The binder covered a largely nonpolar patch on a transposase putative helix-turn-helix domain-containing protein. Helices supplied leucine, isoleucine and methionine side chains, and neighbouring loops and several polar residues completed the surface. All structures and binding outcomes described here were computed, and none was measured.

Target sequence: MLLGFKTELHPNNRQKTLLAKHAGVARHAYNWGLWLTRNILDHNSNNSSGKLKFPTSIDLHKLLVAMVKPNNYWYYEVSKTAPQYALRYLSNAWKRCFSKVSAQPKFKKKR

Starting nanobody: EVQLVESGGGVVQPGGSLRLSCVASRITFGLYFAAWYRQTPGNQRDWLATIDYADSTTYADSVKGRFTVSRDNAKNTVYLQMNSLRPEDTALYYCRDLLGDYWGQGTLVTVSS

Backbone model:
């Protein structure tokens, strides 16, 4: 009868995969949100009429659910807090930029 | 490539109504930021109305109270309901996808007695 003791040889590999998925989702959501917000600002600077409201982090998350998640199934493999925090971080970066404390937010690279 | 097609234009008497449609095809994320414009001969395109992803709308003063923009995301369609039409509303009407800066070919509205 072979009764083995449990070992934790595999939790690190599963944890590494899940962390990588969360990081990928967060980076993608941040970069998508930056793309969207830059397009809104460019539209508003080039048009004297029909200006668009600059989105809050809540608005960005609603837009991400409508525009991004349906075509990117891997978003559903992680906690929804990953994209939410990424978009809140982006919103705070824009607030600092509009207050002239920091430069415009920059796209994040994969490492 | 995105294609926008306006329809619903035609000839109407002053005081009449028309509903224009703008259908988007070959689009990956829907018509979430859309606007209506119109153009008379020899003039630039005039902005009329904008609708954002949350159905928030804004209007030019010349059409406020008479025109209403709306959206049906299931059909990738944006509408312009035009009421109390006047001869000066005679124009070629365009829809525009604001994110991709795409325009339709336009639909002609003629208001004459």
């Amino acid at each position: 009868m072979l009764l083995g003791f449990k070992t934790e040889l595999h939790p690190n590999n599963r944890q590494k995969t899940l962390l990588a998925k969360h990081a990928g989702v967060a980076r993608h959501a941040y970069n998508w949100g930056l793309w969207l917000t830059r397009n809104i600002l460019d539209h508003n600077s080039n048009n004297s009429s029909g200006k668009l409201k600059f989105p809050t982090s809540i608005d960005l998350h609603k837009l991400l659910v409508a525009m991004v998640k349906p075509n990117n199934y891997w978003y559903y493999e992680v906690s929804k807090t990953a994209p939410q925090y990424a978009l809140r971080y982006l919103s705070n970066a824009w607030k600092r930029c509009f207050s002239k404390v920091s430069a415009q937010p920059k796209f994040k690279k994969k490492r | 490539e995105v294609q926008l097609v306006e329809s619903g234009g035609g000839v109407v008497q002053p005081g009449g109504s028309l509903r224009l449609s703008c259908v988007a095809s070959r689009i990956t994320f829907g018509l979430y930021f859309a606007a209506w414009y119109r153009q008379t001969p020899g003039n630039q395109r005039d902005w009329l109305a904008t609708i954002d992803y949350a159905d928030s709308t804004t209007y030019a003063d010349s059409v406020k109270g008479r025109f209403t923009v709306s959206r049906d995301n299931a059909k990738n369609t944006v509408y312009l309901q035009m009421n109390s039409l006047r001869p000066e509303d005679t124009a070629l009407y365009y829809c525009r996808d604001l994110l991709g800066d795409y325009w339709g070919q336009g639909t002609l509205v003629t208001v004459s007695s």

Numbering runs sequentially along each chain rather than by an antibody scheme. At the start, the binder's CDR1 loop laid F29 and Y32 against target M67, and F33 against target I40, L52 and L63. In CDR2, Y53 hydrogen-bonded to target D59, while in CDR3, L98 met target H43 and L52, and L99 met target L36. Each trial was made from the best design so far and compared with it, and only improvements were carried forward.

## Trial 1: Y32F and Y53N

With Y32F and Y53N, predicted affinity fell. Binder Y32 had rested on target A66 and M67, and binder Y53 on target D59 and L63. The variant could not be placed reliably. Losing the ring at 53 may have cost packing, but the hydroxyl at 32 disappeared at the same time.

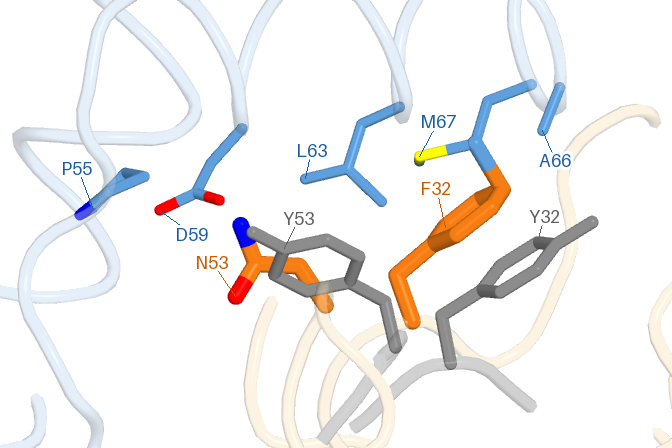
Y32F and Y53N near target D59, L63, A66 and M67, with old side chains in gray, new ones in orange and target residues in blue. Here and below, any dashes link polar atoms that lie close in one sampled model; a bond that most other predictions lack is treated as absent in the text.

## Trial 2: F33T

F33T weakened the modelled interaction. The binder's phenylalanine had bridged target I40, L52 and L63. No dependable pose emerged for the variant, but a short, partly polar threonine probably could not span those nonpolar side chains.

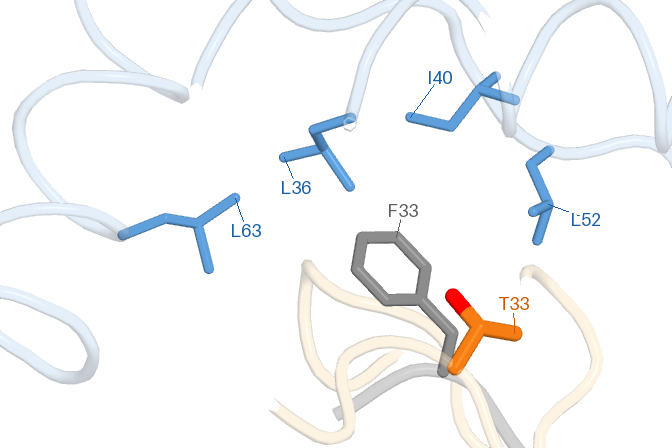
F33T among target L36, I40, L52 and L63.

## Trial 3: G100Y

G100Y raised predicted affinity and was carried forward. Glycine at this CDR3 position had made no lasting contact, whereas tyrosine lay against target W35. Binder Y32 also gained target L63. Pairing two aromatic side chains plausibly buried surface that glycine had left uncovered.

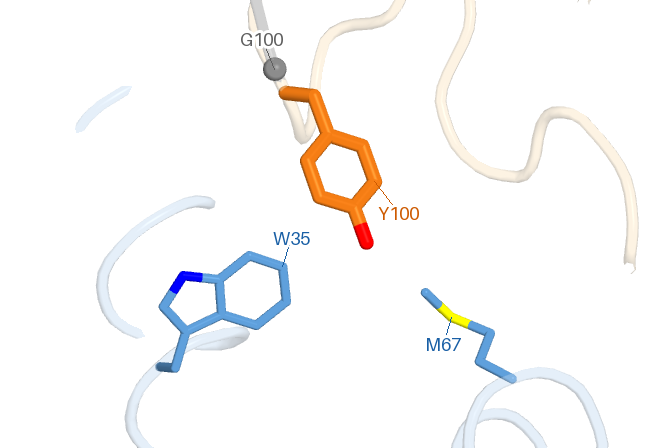
G100Y beside target W35 and M67.

## Trial 4: T28R and L99D

After T28R and L99D, predicted affinity fell sharply. Binder T28, in CDR1, had hydrogen-bonded to target N71, and binder L99 had covered target W35 and L36. The new binding mode was uncertain. Burying aspartate against nonpolar residues would be costly, although the arginine could also have contributed.

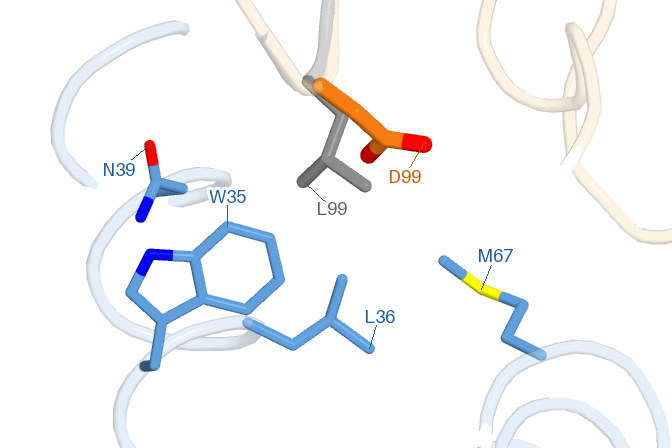
L99D, laid onto the earlier design's pose, near target W35, L36, N39 and M67.

## Trial 5: Y32W and F33Y

Y32W with F33Y left predicted affinity about the same, and the pair was not kept. Binder W32 retained target L63 and M67 and added A66, while binder Y33 held target L52 and L63 but lost I40. Binder L99 also reached target M67. A gain may have offset a loss, or both edits may have mattered little.

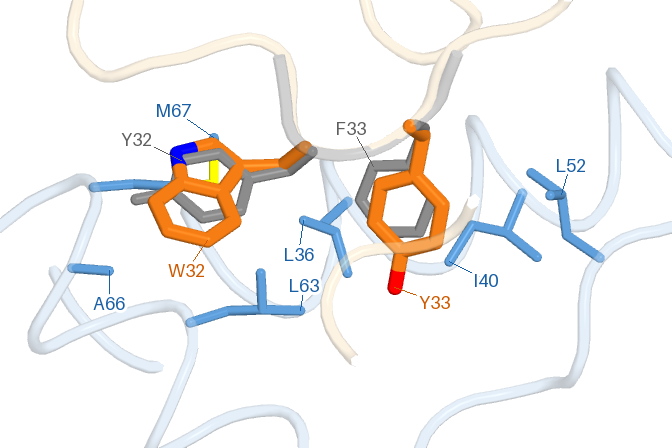
Y32W and F33Y with target I40, L52, L63, A66 and M67.

## Trial 6: F33Y and L98Y

The edits F33Y and L98Y made the modelled interaction weaker. Binder position 33 still met target I40, L52 and L63, position 98 still met target H43 and L52, and binder L99 gained target M67. These contacts did not explain the decline.

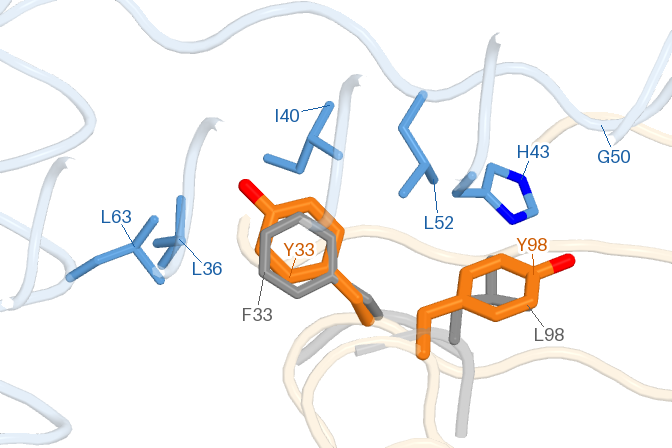
F33Y and L98Y with target I40, H43, L52 and L63.

## Trial 7: Y53F and L99M

With Y53F and L99M, predicted affinity rose greatly, and both edits were kept. Binder F53 gave up the hydrogen bond to target D59 but stayed against D59 and L63 and extended to target K53 and P55. Next to it, binder D52 gained a hydrogen bond to the backbone of target K53. Binder M99 left target W35, kept L36 and reached N39 and I40. Broader packing seemed to outweigh the lost bond, though this trial alone could not divide the credit.

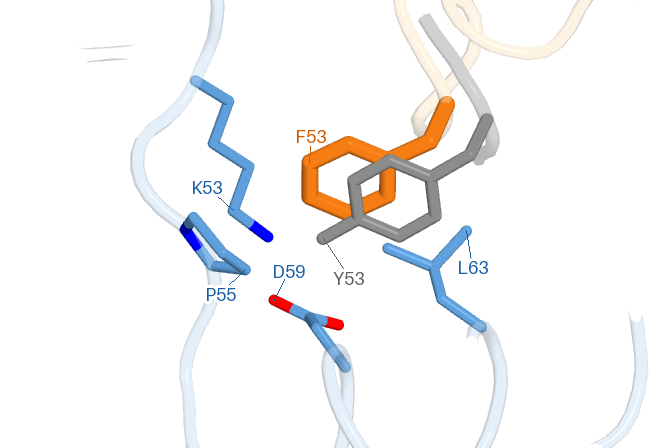
Y53F beside target K53, P55, D59 and L63.

## Trial 8: Y32W and T58S

Y32W and T58S strengthened the modelled interaction and joined the best design so far. Binder W32 covered the same target residues as the tyrosine had: L63, A66 and M67. In CDR2, T58 had pressed on target G50, whereas serine only grazed G50 and K51. The larger ring at 32 may have covered its patch more fully, but the contacts did not settle which edit helped.

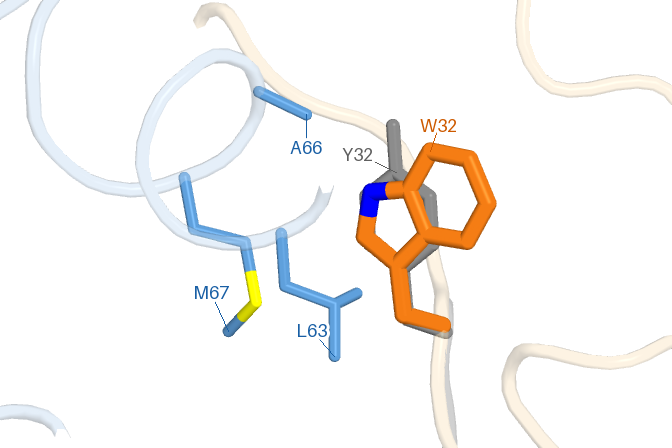
Y32W beside target L63, A66 and M67.

## Trial 9: W32M and S58T

W32M and S58T lowered predicted affinity. Binder M32 kept target L63 and M67 but lost A66, and the restored threonine only brushed target G50. Elsewhere, binder F33 gained target L63, binder Y100 gained target M67, and binder T50 lost target G50. The result fitted a preference for a broad ring at 32 without isolating it.

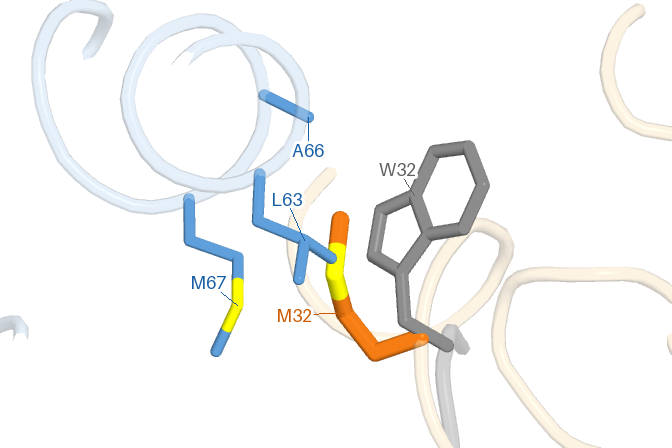
W32M beside target L63, A66 and M67.

## Trial 10: F33P and Y100W

With F33P and Y100W, the modelled interaction became much weaker. Binder F33 had sat among target L36, I40 and L52, and binder Y100 against target W35. No trustworthy complex was obtained. Proline removes the aromatic ring and constrains the backbone, which made it a likely cause, but the effect of tryptophan at 100 remained unknown.

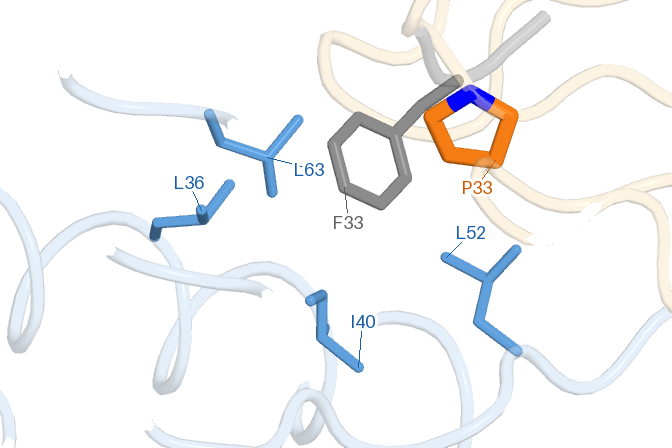
F33P among target L36, I40, L52 and L63.

## Trial 11: M99L

On its own, M99L reduced predicted affinity. The binder's leucine kept target L36 and N39 and regained W35, but no longer reached I40. Methionine's longer, unbranched chain probably fitted this helical surface better, suggesting that it had supplied part of the gain in trial 7.

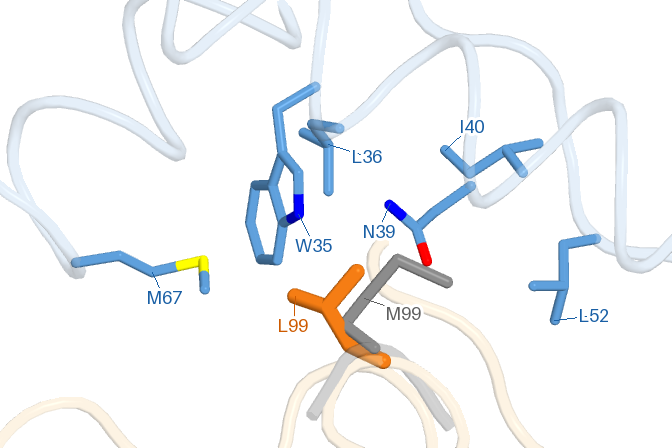
M99L near target W35, L36, N39 and I40.

## Trial 12: F53R and Y100L

F53R and Y100L brought a steep fall in predicted affinity. Two binder rings were removed, one from target K53, P55, D59 and L63 and the other from target W35. Arginine might in principle pair with target D59, but the variant gave no reliable pose to support that. Either lost ring could have mattered.

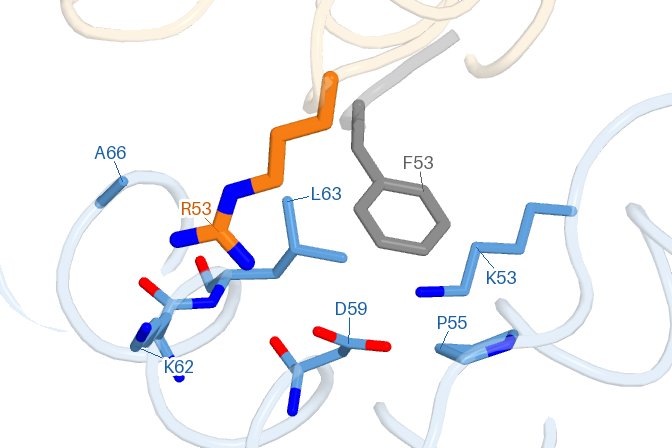
F53R, laid onto the earlier design's pose, near target K53, P55, D59, K62 and L63.

## Trial 13: F53V

F53V left the modelled interaction far weaker. The binder's phenylalanine had stretched from target K53 and P55 in a loop to D59 and L63 in a helix. The variant's placement was unresolved, but valine was presumably too short to join them. Nonpolar character alone appeared insufficient here.

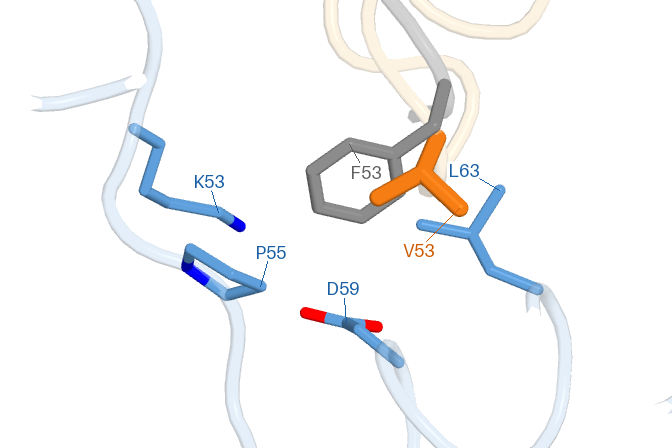
F53V beside target K53, P55, D59 and L63.

## Trial 14: T28V and D52E

After T28V and D52E, predicted affinity dropped markedly. Binder T28 had only skimmed target P70 and N71, whereas binder D52 had hydrogen-bonded to the backbone of target K53. Glutamate's extra methylene may have spoiled that geometry, although two edits and an uncertain pose left the cause open.

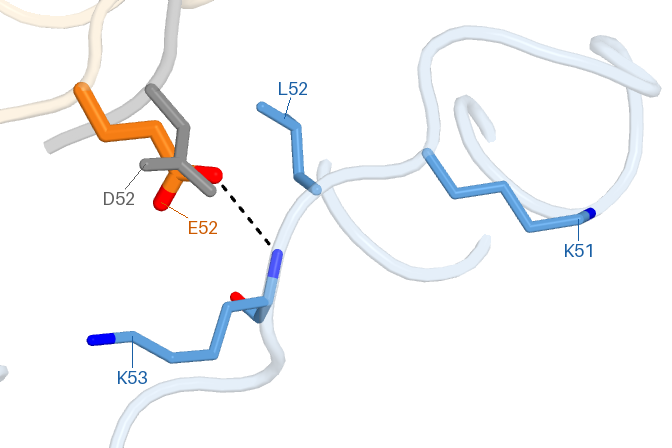
D52E beside target K51, L52 and K53.

## Trial 15: L98K

L98K greatly weakened the modelled interaction. The binder's lysine stayed against target H43 and even hydrogen-bonded to it, but lost leucine's contact with target L52. Binder T50 also parted from target G50. The new bond apparently could not repay the lost packing and the cost of drawing a charge partly out of water.

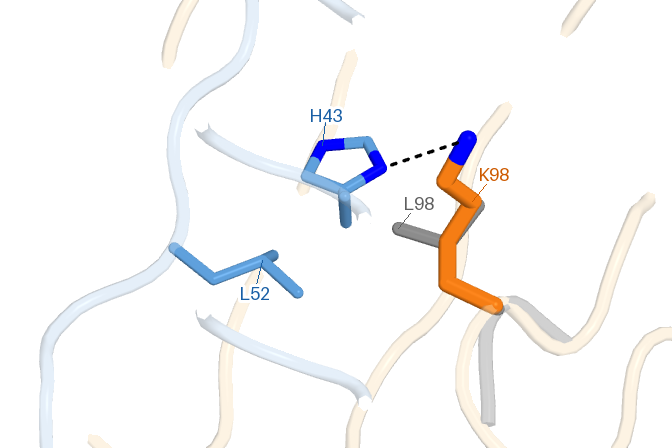
L98K beside target H43 and L52.

## Trial 16: F29D and L98A

With F29D and L98A, predicted affinity fell a long way. Binder F29 had leaned on target M67, while aspartate found no stable partner. Alanine at 98 scarcely reached target H43 and L52, though binder T28 gained target P70. Both edits removed nonpolar contact, so both may have contributed.

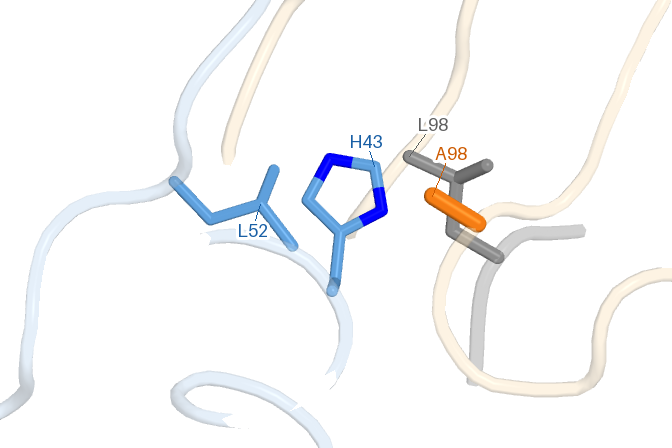
L98A beside target H43 and L52.

## Trial 17: F33M

F33M caused a large fall in predicted affinity. Methionine met the same target residues as the ring: L36, I40 and L52. However, binder D52 lost its hydrogen bond to target K53, and binder T50 lost target G50. Binder M99 traded packing on target N39 for a hydrogen bond from its own backbone and gained target M67. The rigid ring may therefore have helped hold the surrounding interface in place.

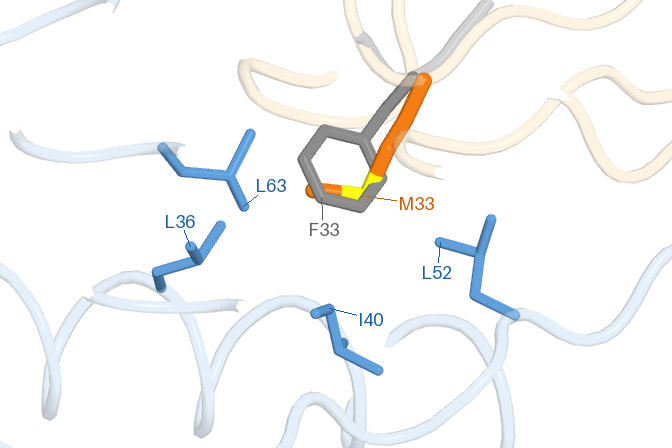
F33M among target L36, I40, L52 and L63.

## Trial 18: F33P and D52Y

F33P and D52Y made the modelled interaction much weaker. They removed the binder's ring from target L36, I40 and L52, along with the side chain that had bonded to the backbone of target K53. No credible arrangement was predicted. Proline at 33 had now accompanied two large losses, but never as the only edit.

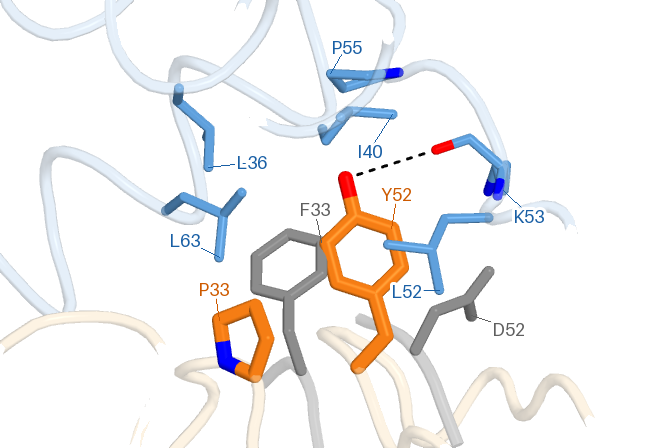
F33P and D52Y with target L36, I40, L52, K53 and P55.

## Trial 19: F53Y and M99L

Following F53Y and M99L, predicted affinity fell sharply. Binder Y53 recovered its hydrogen bond to target D59 but lost target K53, and binder D52 lost its bond to that residue's backbone. Binder L99 again exchanged target I40 for W35. Because the fall exceeded that for M99L alone, the hydroxyl at 53 probably carried its own cost, perhaps by drawing the ring away from the target's loop.

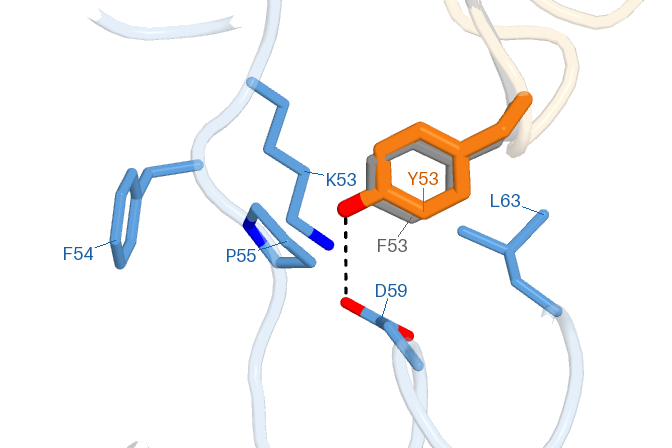
F53Y beside target K53, P55, D59 and L63.

## The final design and the target's preferences

The best design overall came from trial 8. It carried Y32W, Y53F, T58S, L99M and G100Y, and its predicted affinity was far above that of the start.

Final sequence: EVQLVESGGGVVQPGGSLRLSCVASRITFGLWFAAWYRQTPGNQRDWLATIDFADSTSYADSVKGRFTVSRDNAKNTVYLQMNSLRPEDTALYYCRDLMYDYWGQGTLVTVSS

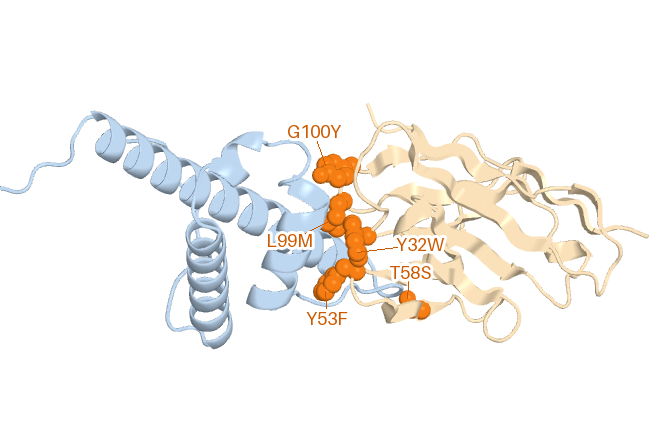
The final complex, with the target in pale blue, the binder in pale orange and side chains that differ from the start as orange spheres.

The predictions favored a broad aromatic face on the binder. Phenylalanine suited position 33, against target L36, I40 and L52, and position 53, across target K53, P55, D59 and L63. Tyrosine at 100 usefully covered target W35. Flexible methionine at 99 reached along target L36, N39 and I40, and leucine at 98 suited target H43 and L52. Support was less direct for binder W32 and F29 around target M67, and for binder D52 bonded to the target's backbone, since these were changed only in pairs.

The predictions disfavored replacing the rings at 33 and 53 with smaller or more flexible side chains, and variants that put charge at the nonpolar contacts consistently fared poorly. Hydrogen bonds to target D59 or H43 did not improve predicted affinity when they came at the expense of packing.